# Refining a nanobody against an SGNH/GDSL hydrolase

The target is an SGNH/GDSL hydrolase family protein from Corynebacterium.

Target sequence: MQEYPKAVSQRDFTENQNMNRYRLRVSFFESAQVGPDDILMVGDSITEHCEFAEMTGNLRVKNRGIGGDTVAGLLNRIGNVTAGAPAAIVINIGINDFKPENNNPNELLLADFESIVKHVRGTCPQTALVCSSILPVNAADFDRVADNSEIREYNDGIKSLCERYRAVFIDTIIFPAHSR

Starting nanobody, numbered sequentially: QVQLVETGGGLVQAGGSLRLSCAASGRTIDLRTMAWFRQAPGTEREFVALIAKNGRTLYADSVKGRFVISRDNDKNMAYLQMNSLKSEDTAIYYCGATTRFSRSNVRKPSRYDYWGQGTQVTVSS

The two are predicted to dock like this:
């Protein structure tokens, strides 16, 4: 009798789904064509769940978000993002790195982010690179047990990387659309 | 309260190897980050390596490629495998740990709440 694996907890089930989603989306991106007029929106579930082309009326805005993705996950697939030397890459990544299971020092997290930025600048020097801040967590979202001062430190680090590598930093915290 | 105990120090010839162990007392303690620091006479305590609960590591440049930190989360143990030892590695080695989600300034001793008494490592030429 064939037995299928079972999740033993809600967290285990969610982690298995995220890895399967990562694999499926990366496989699709490896086969998808990207051209020099395209604008790639890159990130996690916040990015994946947005209908950018519909919202903007611009079919060149392409979704490269993967639900549950992390900075390290983006680094692993960054070649799929830079292939075809798109007109722009817009990155919003990092909130999942602040989950309790990911307990990574910001130094390591920012080193991985710097590797992403270096790759884009080395491979696609003509591509516009935009990196946005991640939003602070709220009390209702207990999946992200993180100190918002550490999220601010991460965002400050991204801003500094953008300054050093001539990328654009967008601080999403400035916008007053706070739902928390 | 958490107590850390280091073992595995001693005298070793240059080029040799030692393995340090750090045991935490108490089974219910959720240690987030464990680290090794060292202090030579007349110097301040300097960062050697750390390991986060998820297994990510950081190393001081002076030991990268020669030292390997690891941990056993079930036993609240951390280990430092020291290979290709040099005379400048001579120091008292301290294990540090924290239960906080501390992602900032993790190379600084002030980020660690619990410390062992230290174990002497002496590398002779």
């Amino acid at each position: 009798m064939q037995e299928y694996p079972k999740a033993v907890s809600q967290r285990d089930f969610t982690e298995n789904q995220n890895m399967n989603r990562y694999r499926l989306r990366v496989s699709f991106f490896e086969s998808a064509q990207v051209g020099p007029d395209d604008i790639l929106m890159v990130g996690d579930s916040i990015t994946e769940h947005c209908e950018f082309a519909e919202m903007t009326g611009n079919l060149r805005v392409k979704n490269r978000g993967i639900g549950g993705d992390t900075v390290a996950g983006l680094l692993n697939r960054i070649g799929n993002v830079t292939a075809g030397a798109p007109a722009a890459i817009v990155i919003n990544i990092g909130i999942n790195d602040f989950k309790p299971e990911n307990n990574n020092p910001n130094e390591l997290l920012l080193a991985d982010f710097e590797s992403i930025v270096k790759h884009v600048r080395g491979t696609c020097p003509q591509t516009a690179l935009v990196c946005s801040s991640i939003l602070p967590v709220n009390a209702a979202d207990f999946d992200r047990v993180a100190d918002n001062s550490e999220i601010r430190e991460y965002n400050d680090g991204i801003k500094s990387l953008c300054e050093r590598y001539r990328a654009v930093f967008i601080d999403t915290i400035i916008f007053p659309a706070h739902s928390r | 309260q958490v107590q850390l105990v280091e073992t595995g120090g001693g005298l070793v010839q240059a080029g040799g190897s030692l393995r340090l162990s750090c045991a935490a007392s108490g089974r219910t303690i959720d240690l987030r980050t464990m680290a090794w620091f060292r202090q030579a006479p007349g110097t301040e305590r300097e960062f050697v390596a750390l390991i986060a609960k998820n297994g990510r590591t950081l190393y001081a440049d002076s030991v990268k490629g020669r030292f390997v930190i690891s941990r056993d989360n079930d036993k609240n143990m951390a280990y430092l495998q020291m290979n290709s030892l040099k005379s400048e590695d001579t120091a008292i080695y301290y294990c540090g740990a924290t239960t906080r989600f501390s992602r900032s300034n993790v190379r600084k001793p002030s980020r660690y709440d619990y410390w062992g008494q230290g174990t002497q490592v002496t590398v002779s030429s």

Nothing here is measured in a laboratory; all structures and effects on binding are a model's predictions.

## Variant 1

Problem: Binder Thr33, in CDR1, only grazes target Asn103. Can I order Thr33Asn without expecting to lose binding?

Solution: Yes, predicted binding improves greatly, and this becomes the working design. Asn33 hydrogen-bonds to target Asn103. An amide can both donate and accept hydrogen bonds, which plausibly suits this polar loop, though one bond may not explain the whole gain.

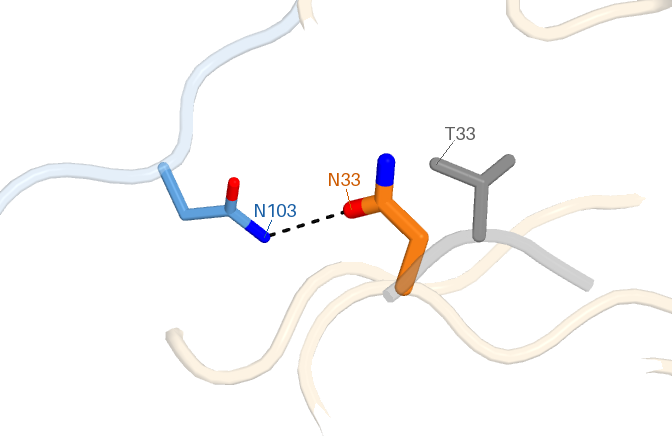
Thr33Asn beside target Asn103, with the old side chain gray, the new one orange and target residues blue. Each close-up shows one of several predicted models, with close polar atoms joined by dashes; only those that persist from model to model count as bonds in the text.

## Variant 2

Problem: Binder Arg32 (CDR1) hydrogen-bonds to the backbone of target Pro100 and rests against target Asn103; binder Ser110 (CDR3) has no lasting contact. If I introduce Arg32Phe/Ser110Glu, does predicted binding go down?

Solution: Yes, it drops sharply, and no reliable pose emerges. Phenylalanine cannot supply arginine's hydrogen bond, but the added negative charge could also be responsible.

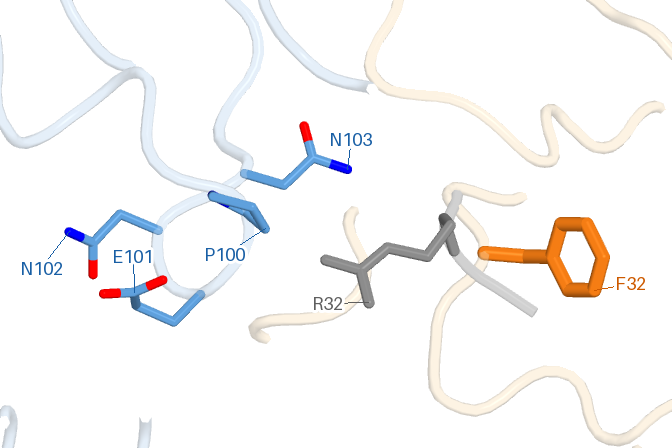
Arg32Phe with target Pro100, Glu101, Asn102 and Asn103.

## Variant 3

Problem: Binder Ala52 (CDR2) brushes target Asn103, and binder Phe101 (CDR3) lies against target Pro100 and Val145. Relative to the working design, is Ala52Arg/Phe101Leu predicted to bind more tightly or more loosely?

Solution: Much more loosely, and the model cannot place it with confidence. A long, charged arginine may not fit where alanine sits, although this pair alone cannot establish that.

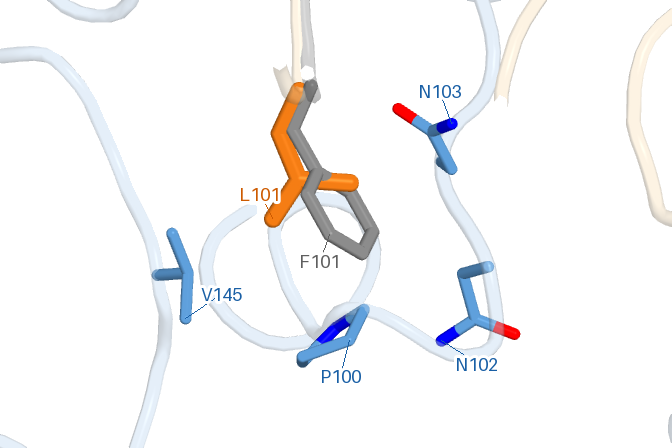
Phe101Leu with target Pro100, Asn102, Asn103 and Val145.

## Variant 4

Problem: Binder Arg56 (CDR2) leans on target Leu108 and forms a salt bridge with target Asp112; binder Arg107 (CDR3) forms another with target Glu107. Might Arg56Trp/Arg107Tyr make a weaker binder?

Solution: Yes, a far weaker one is predicted, with no dependable pose. Two bulky aromatics replace two positive charges facing an acidic helix, so poor fit or lost charge pairing at either site could be the cause.

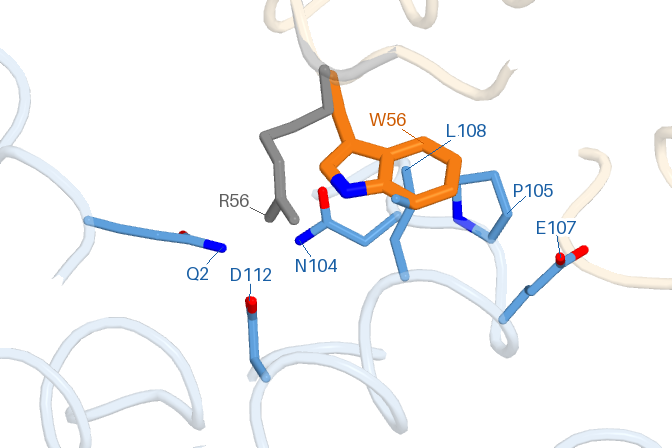
Arg56Trp, overlaid on the earlier design's pose, near target Glu107, Leu108 and Asp112.

## Variant 5

Problem: I plan to introduce Phe101Arg, where the binder's ring covers target Pro100 and Val145. What happens to binding?

Solution: Predicted binding decreases. Arg101 keeps target Pro100 but loses Val145, and binder Ser104 loses its backbone hydrogen bond to target Glu150. This nonpolar patch probably prefers an uncharged, hydrophobic partner.

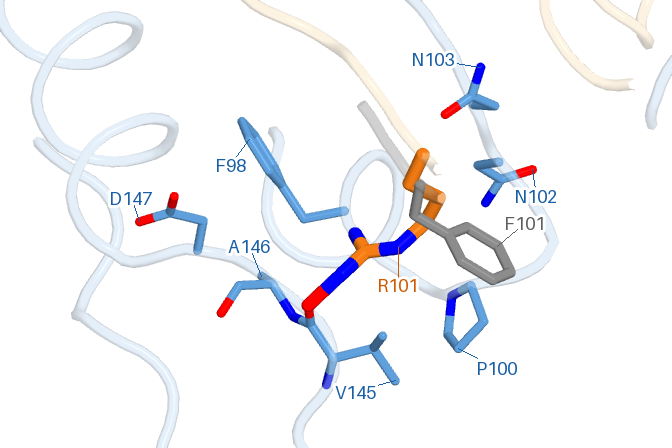
Phe101Arg near target Phe98, Pro100 and Val145.

## Variant 6

Problem: Binder Arg56 contacts target Leu108 and Asp112, while binder Thr57 just reaches Leu108. Would Arg56His/Thr57Ser make the binder better?

Solution: Probably not; it looks worse in the prediction. His56 touches target Leu108 and hydrogen-bonds to target Asn104, but the salt bridge is gone; Ser57 remains marginal. Binder Arg32 and Asn33 also lose their hold on target Pro100 and Asn103, so a shift in how the binder sits may matter more than the charge.

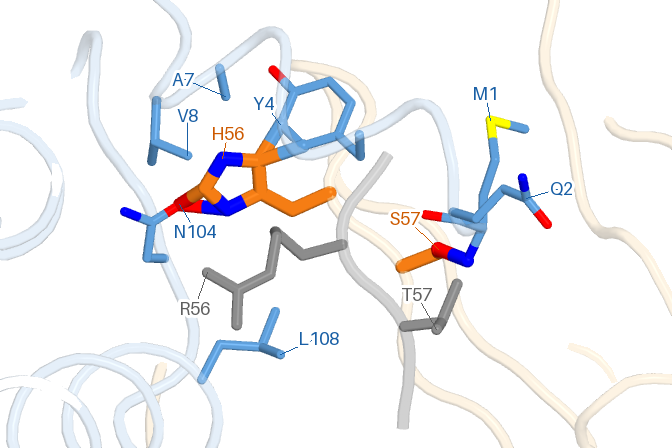
Arg56His/Thr57Ser near target Val8, Asn104 and Leu108.

## Variant 7

Problem: Binder Arg56 meets target Leu108 and Asp112, and binder Ser102 (CDR3) skims target Asn103 and Glu150. Can I order Arg56Leu/Ser102Gln without worrying about binding?

Solution: No, predicted binding drops. Leu56 trades the salt bridge for contacts with target Ser9, Gln10, Arg11 and Asn104, keeping Leu108, while Gln102 stays peripheral. Binder Arg32 and Asn33 let go of target Asn103. Leucine may be a poor match for its mostly polar new neighbors, but neither replacement is isolated.

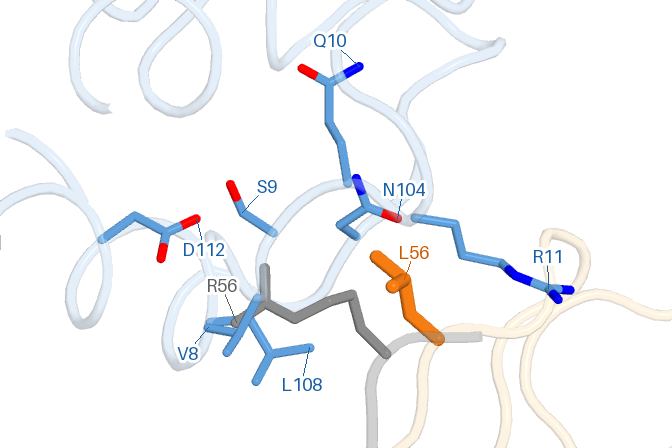
Arg56Leu near target Ser9, Gln10, Arg11, Leu108 and Asp112.

## Variant 8

Problem: Binder Phe101 sits on target Pro100 and Val145. If I introduce Phe101Leu alone, does predicted binding go down?

Solution: No, it holds about steady, and the working design keeps phenylalanine. Leu101 preserves both contacts and adds target Asn103, which binder Arg32 and Asn33 release. Hydrophobic bulk seems sufficient here, pointing to Ala52Arg as the likely problem in variant 3.

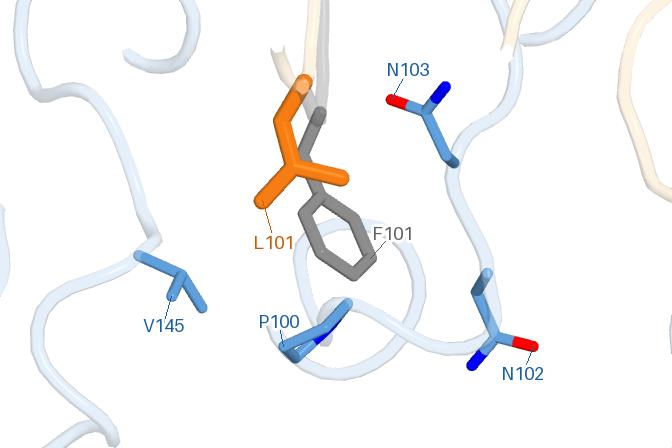
Phe101Leu with target Pro100, Asn102, Asn103 and Val145.

## Variant 9

Problem: Binder Lys108 (CDR3) makes no persistent contact with the target. Is Lys108Arg expected to bind more tightly or more loosely than the working design?

Solution: Neither; predicted affinity roughly matches, and lysine stays. Arg108 keeps the charge and is equally uninvolved, which likely explains the tie. Binder Arg32 slips off target Asn103 at no apparent cost.

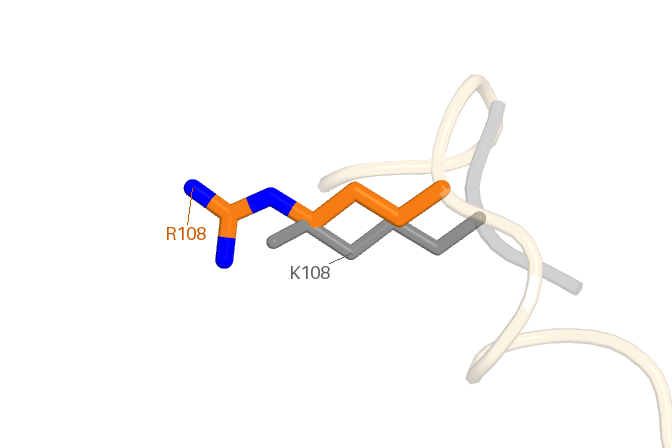
Lys108Arg, with no target residue near enough to draw.

## Variant 10

Problem: Binder Asn54 (CDR2) hydrogen-bonds to target Asn104. Binder Arg103 (CDR3) lies against target Phe98 and Glu150, hydrogen-bonds to the backbones of target Phe98, Lys99 and Asn102, and uses its own backbone to bond with target Asn106 and Glu150. Might Asn54Tyr/Arg103Ser weaken binding?

Solution: It is predicted to be stronger, in fact, and becomes the working design. Tyr54 rests on target Glu101. Ser103 retains the backbone bonds to target Asn106 and Glu150, adds a side-chain bond to Glu150 and touches Pro105. Binder Leu50 reaches target Pro105 too, and binder Phe101 gains target Phe98 and Asn103, although binder Asn33 and Ser104 each lose a hydrogen bond. The small serine may let Phe101 settle deeper, but the credit belongs to the pair.

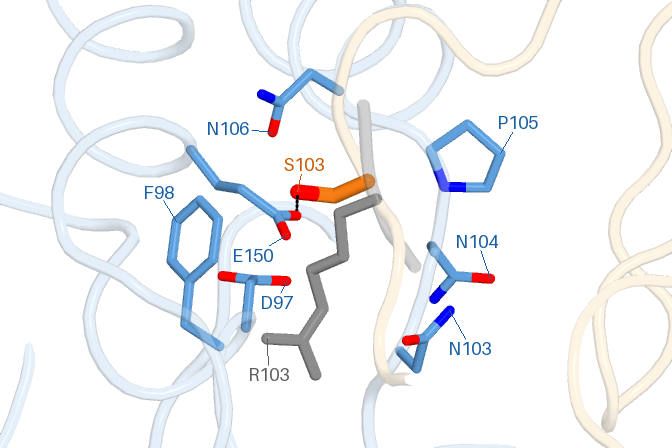
Arg103Ser near target Phe98, Pro105, Asn106 and Glu150.

## Variant 11

Problem: Binder Ala52 grazes target Asn103, Asn104 and Pro105. Binder Phe101 now nestles among target Phe98, Lys99, Pro100, Asn103, Val145 and Ala146. I plan to introduce Ala52Thr/Phe101Arg; what happens to binding?

Solution: Predicted binding decreases. Thr52 meets target Pro105 as binder Leu50 leaves it. Arg101 forms a salt bridge with target Glu150 and hydrogen bonds to the backbones of target Asp97, Lys99 and Asn102, but abandons Pro100 and Ala146. Those polar bonds probably fail to repay the lost hydrophobic fit.

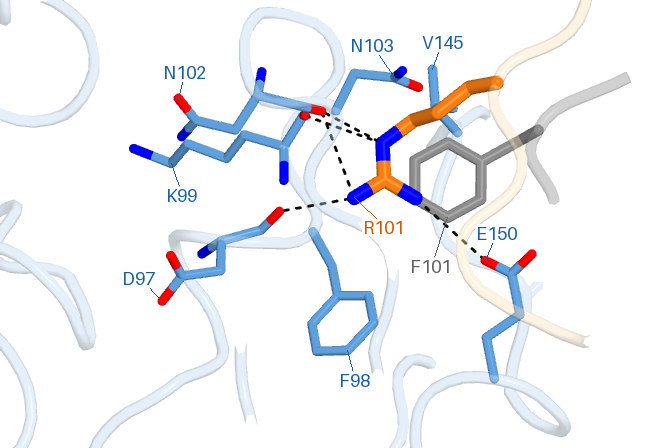
Phe101Arg near target Asp97, Phe98, Lys99, Asn102 and Glu150.

## Variant 12

Problem: In CDR2, binder Tyr54 lies against target Glu101 and binder Leu58 against target Glu107. Would Tyr54Val/Leu58Val make the binder better?

Solution: Probably not; the prediction is worse. Val54 hardly reaches the target, while Val58 touches target Pro105, Glu107 and Leu108. Binder Ser103 leaves target Pro105, and binder Ser104 loses its backbone bond to target Glu150. Losing tyrosine's broad face may be the cost, though either replacement could contribute.

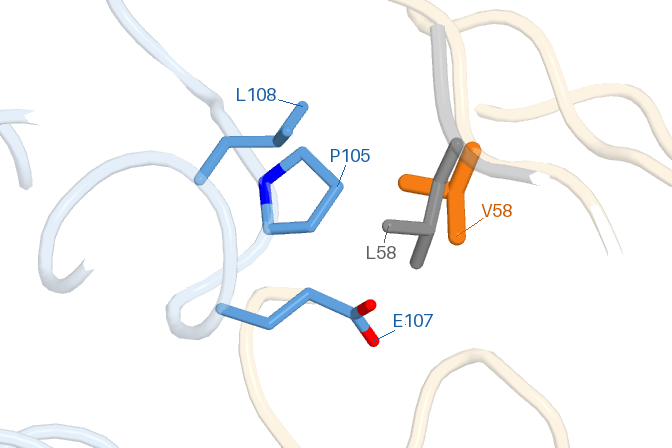
Leu58Val with target Pro105, Glu107 and Leu108.

## Variant 13

Problem: Binder Phe101 fills the patch around target Phe98, Pro100, Val145 and Ala146. Can I safely order Phe101Arg alone in the current working design?

Solution: No, predicted binding falls steeply. Arg101 loses target Lys99 and Pro100 and pairs with target Glu150, while binder Ser103, Ser104 and Arg111 each lose a bond to that glutamate. Arginine seems both to fit the patch poorly and to displace Glu150's other partners. The milder loss in variant 11 suggests that Thr52 cushions the damage.

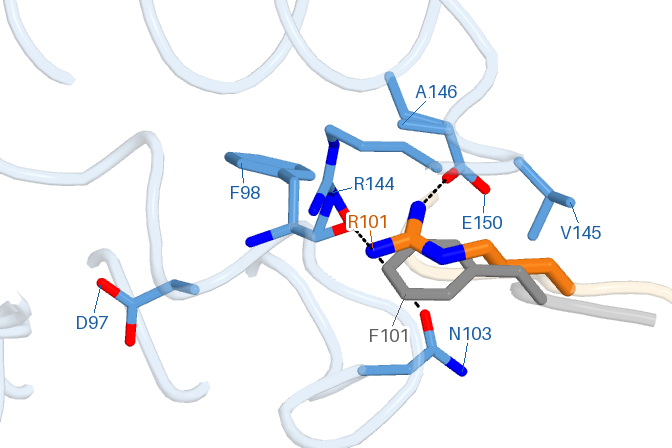
Phe101Arg near target Phe98, Val145, Ala146 and Glu150.

## Variant 14

Problem: Binder Phe101 occupies that same patch, and binder Ser103 contacts target Pro105, Asn106 and Glu150. If I introduce Phe101Arg/Ser103Arg, does predicted binding go down?

Solution: Yes, it drops a long way. Arg101 reaches only target Pro100 and Val145. Arg103 takes over target Phe98 and forms a salt bridge with Glu150, while binder Arg111 loses its own. Restoring arginine at binder position 103 apparently cannot make up for the missing hydrophobic side chain at 101.

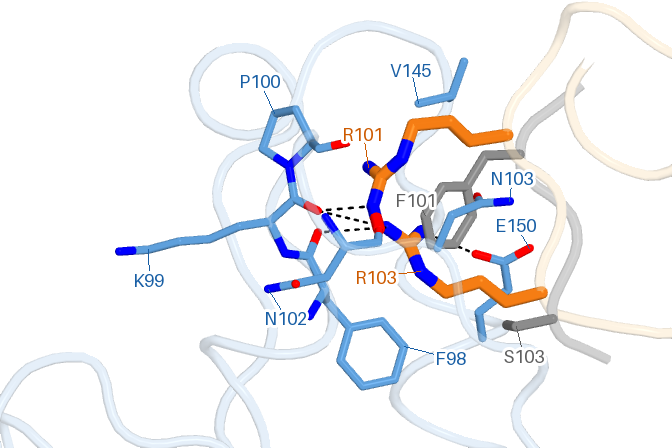
Phe101Arg/Ser103Arg near target Phe98, Pro100, Val145 and Glu150.

## Variant 15

Problem: Binder Lys53 (CDR2) has no stable target contact, while binder Ser103 engages target Pro105, Asn106 and Glu150. Is Lys53Trp/Ser103Arg predicted to be tighter or looser than the working design?

Solution: Far looser. Trp53 merely brushes target Arg11. Arg103 lies against target Phe98, while binder Phe101 loses target Phe98 and Ala146 and binder Arg32 loses its bond to target Pro100. This fits the idea that arginine crowds Phe101, although tryptophan may share the blame.

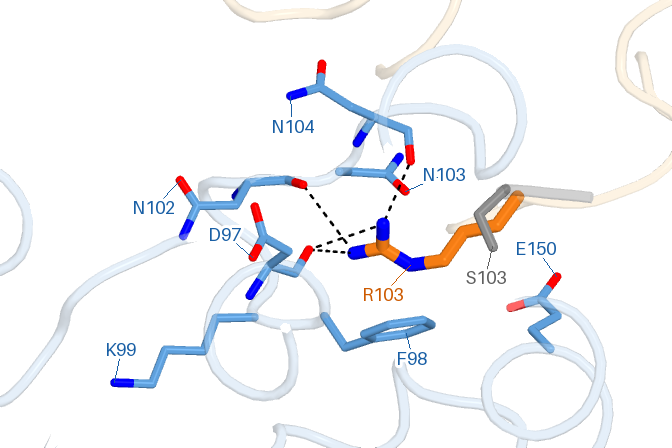
Ser103Arg near target Asp97, Phe98, Asn104 and Glu150.

## Variant 16

Problem: Binder Arg56 still rests on target Leu108 and pairs with target Asp112. Might Arg56Gly make a weaker binder?

Solution: Not weaker, just about equivalent in the prediction, so arginine stays. Gly56 only skims target Val8 and Leu108, and binder Ser103 swaps a hydrogen bond to target Glu150 for one to the backbone of target Asn104. The Asp112 salt bridge looks dispensable here, so the losses in variants 4, 6 and 7 may reflect ill-fitting side chains or the accompanying replacements.

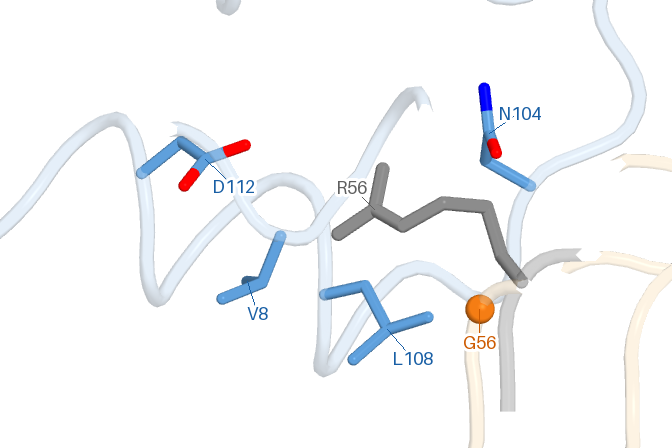
Arg56Gly with target Val8, Asn104, Leu108 and Asp112.

## What this target wants from a binder

The best design is variant 10, carrying Thr33Asn/Asn54Tyr/Arg103Ser. It is predicted to bind far better than the starting nanobody, with moderate confidence in the modelled interface.

Final sequence: QVQLVETGGGLVQAGGSLRLSCAASGRTIDLRNMAWFRQAPGTEREFVALIAKYGRTLYADSVKGRFVISRDNDKNMAYLQMNSLKSEDTAIYYCGATTRFSSSNVRKPSRYDYWGQGTQVTVSS

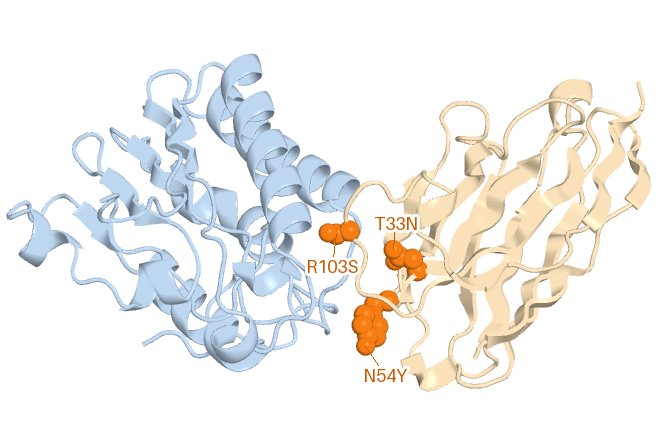
The final complex, with the target pale blue, the binder pale orange and side chains that differ from the start as orange spheres.

The predictions favor an interface centered on CDR3. Binder position 101 wants a hydrophobic side chain against target Phe98, Pro100, Val145 and Ala146: phenylalanine serves, and leucine matches it in the earlier working design. A small serine at binder position 103, paired with tyrosine at 54, appears to leave room for that ring and joins binder Ser104 and Arg111 in holding target Glu150.

Around this core, the predictions favor binder Asn33, even though its hydrogen bond does not persist. Binder Arg32, bonded to target Pro100, and Arg107, paired with target Glu107, seem worth keeping, though neither is replaced alone. Binder position 56 tolerates glycine, and 108 accepts either lysine or arginine.

Above all, the predictions argue against arginine at binder position 101, and more tentatively at 52 or back at 103. A new salt bridge or extra contacts need not raise predicted affinity when they disturb the hydrophobic fit or the bonds already in place.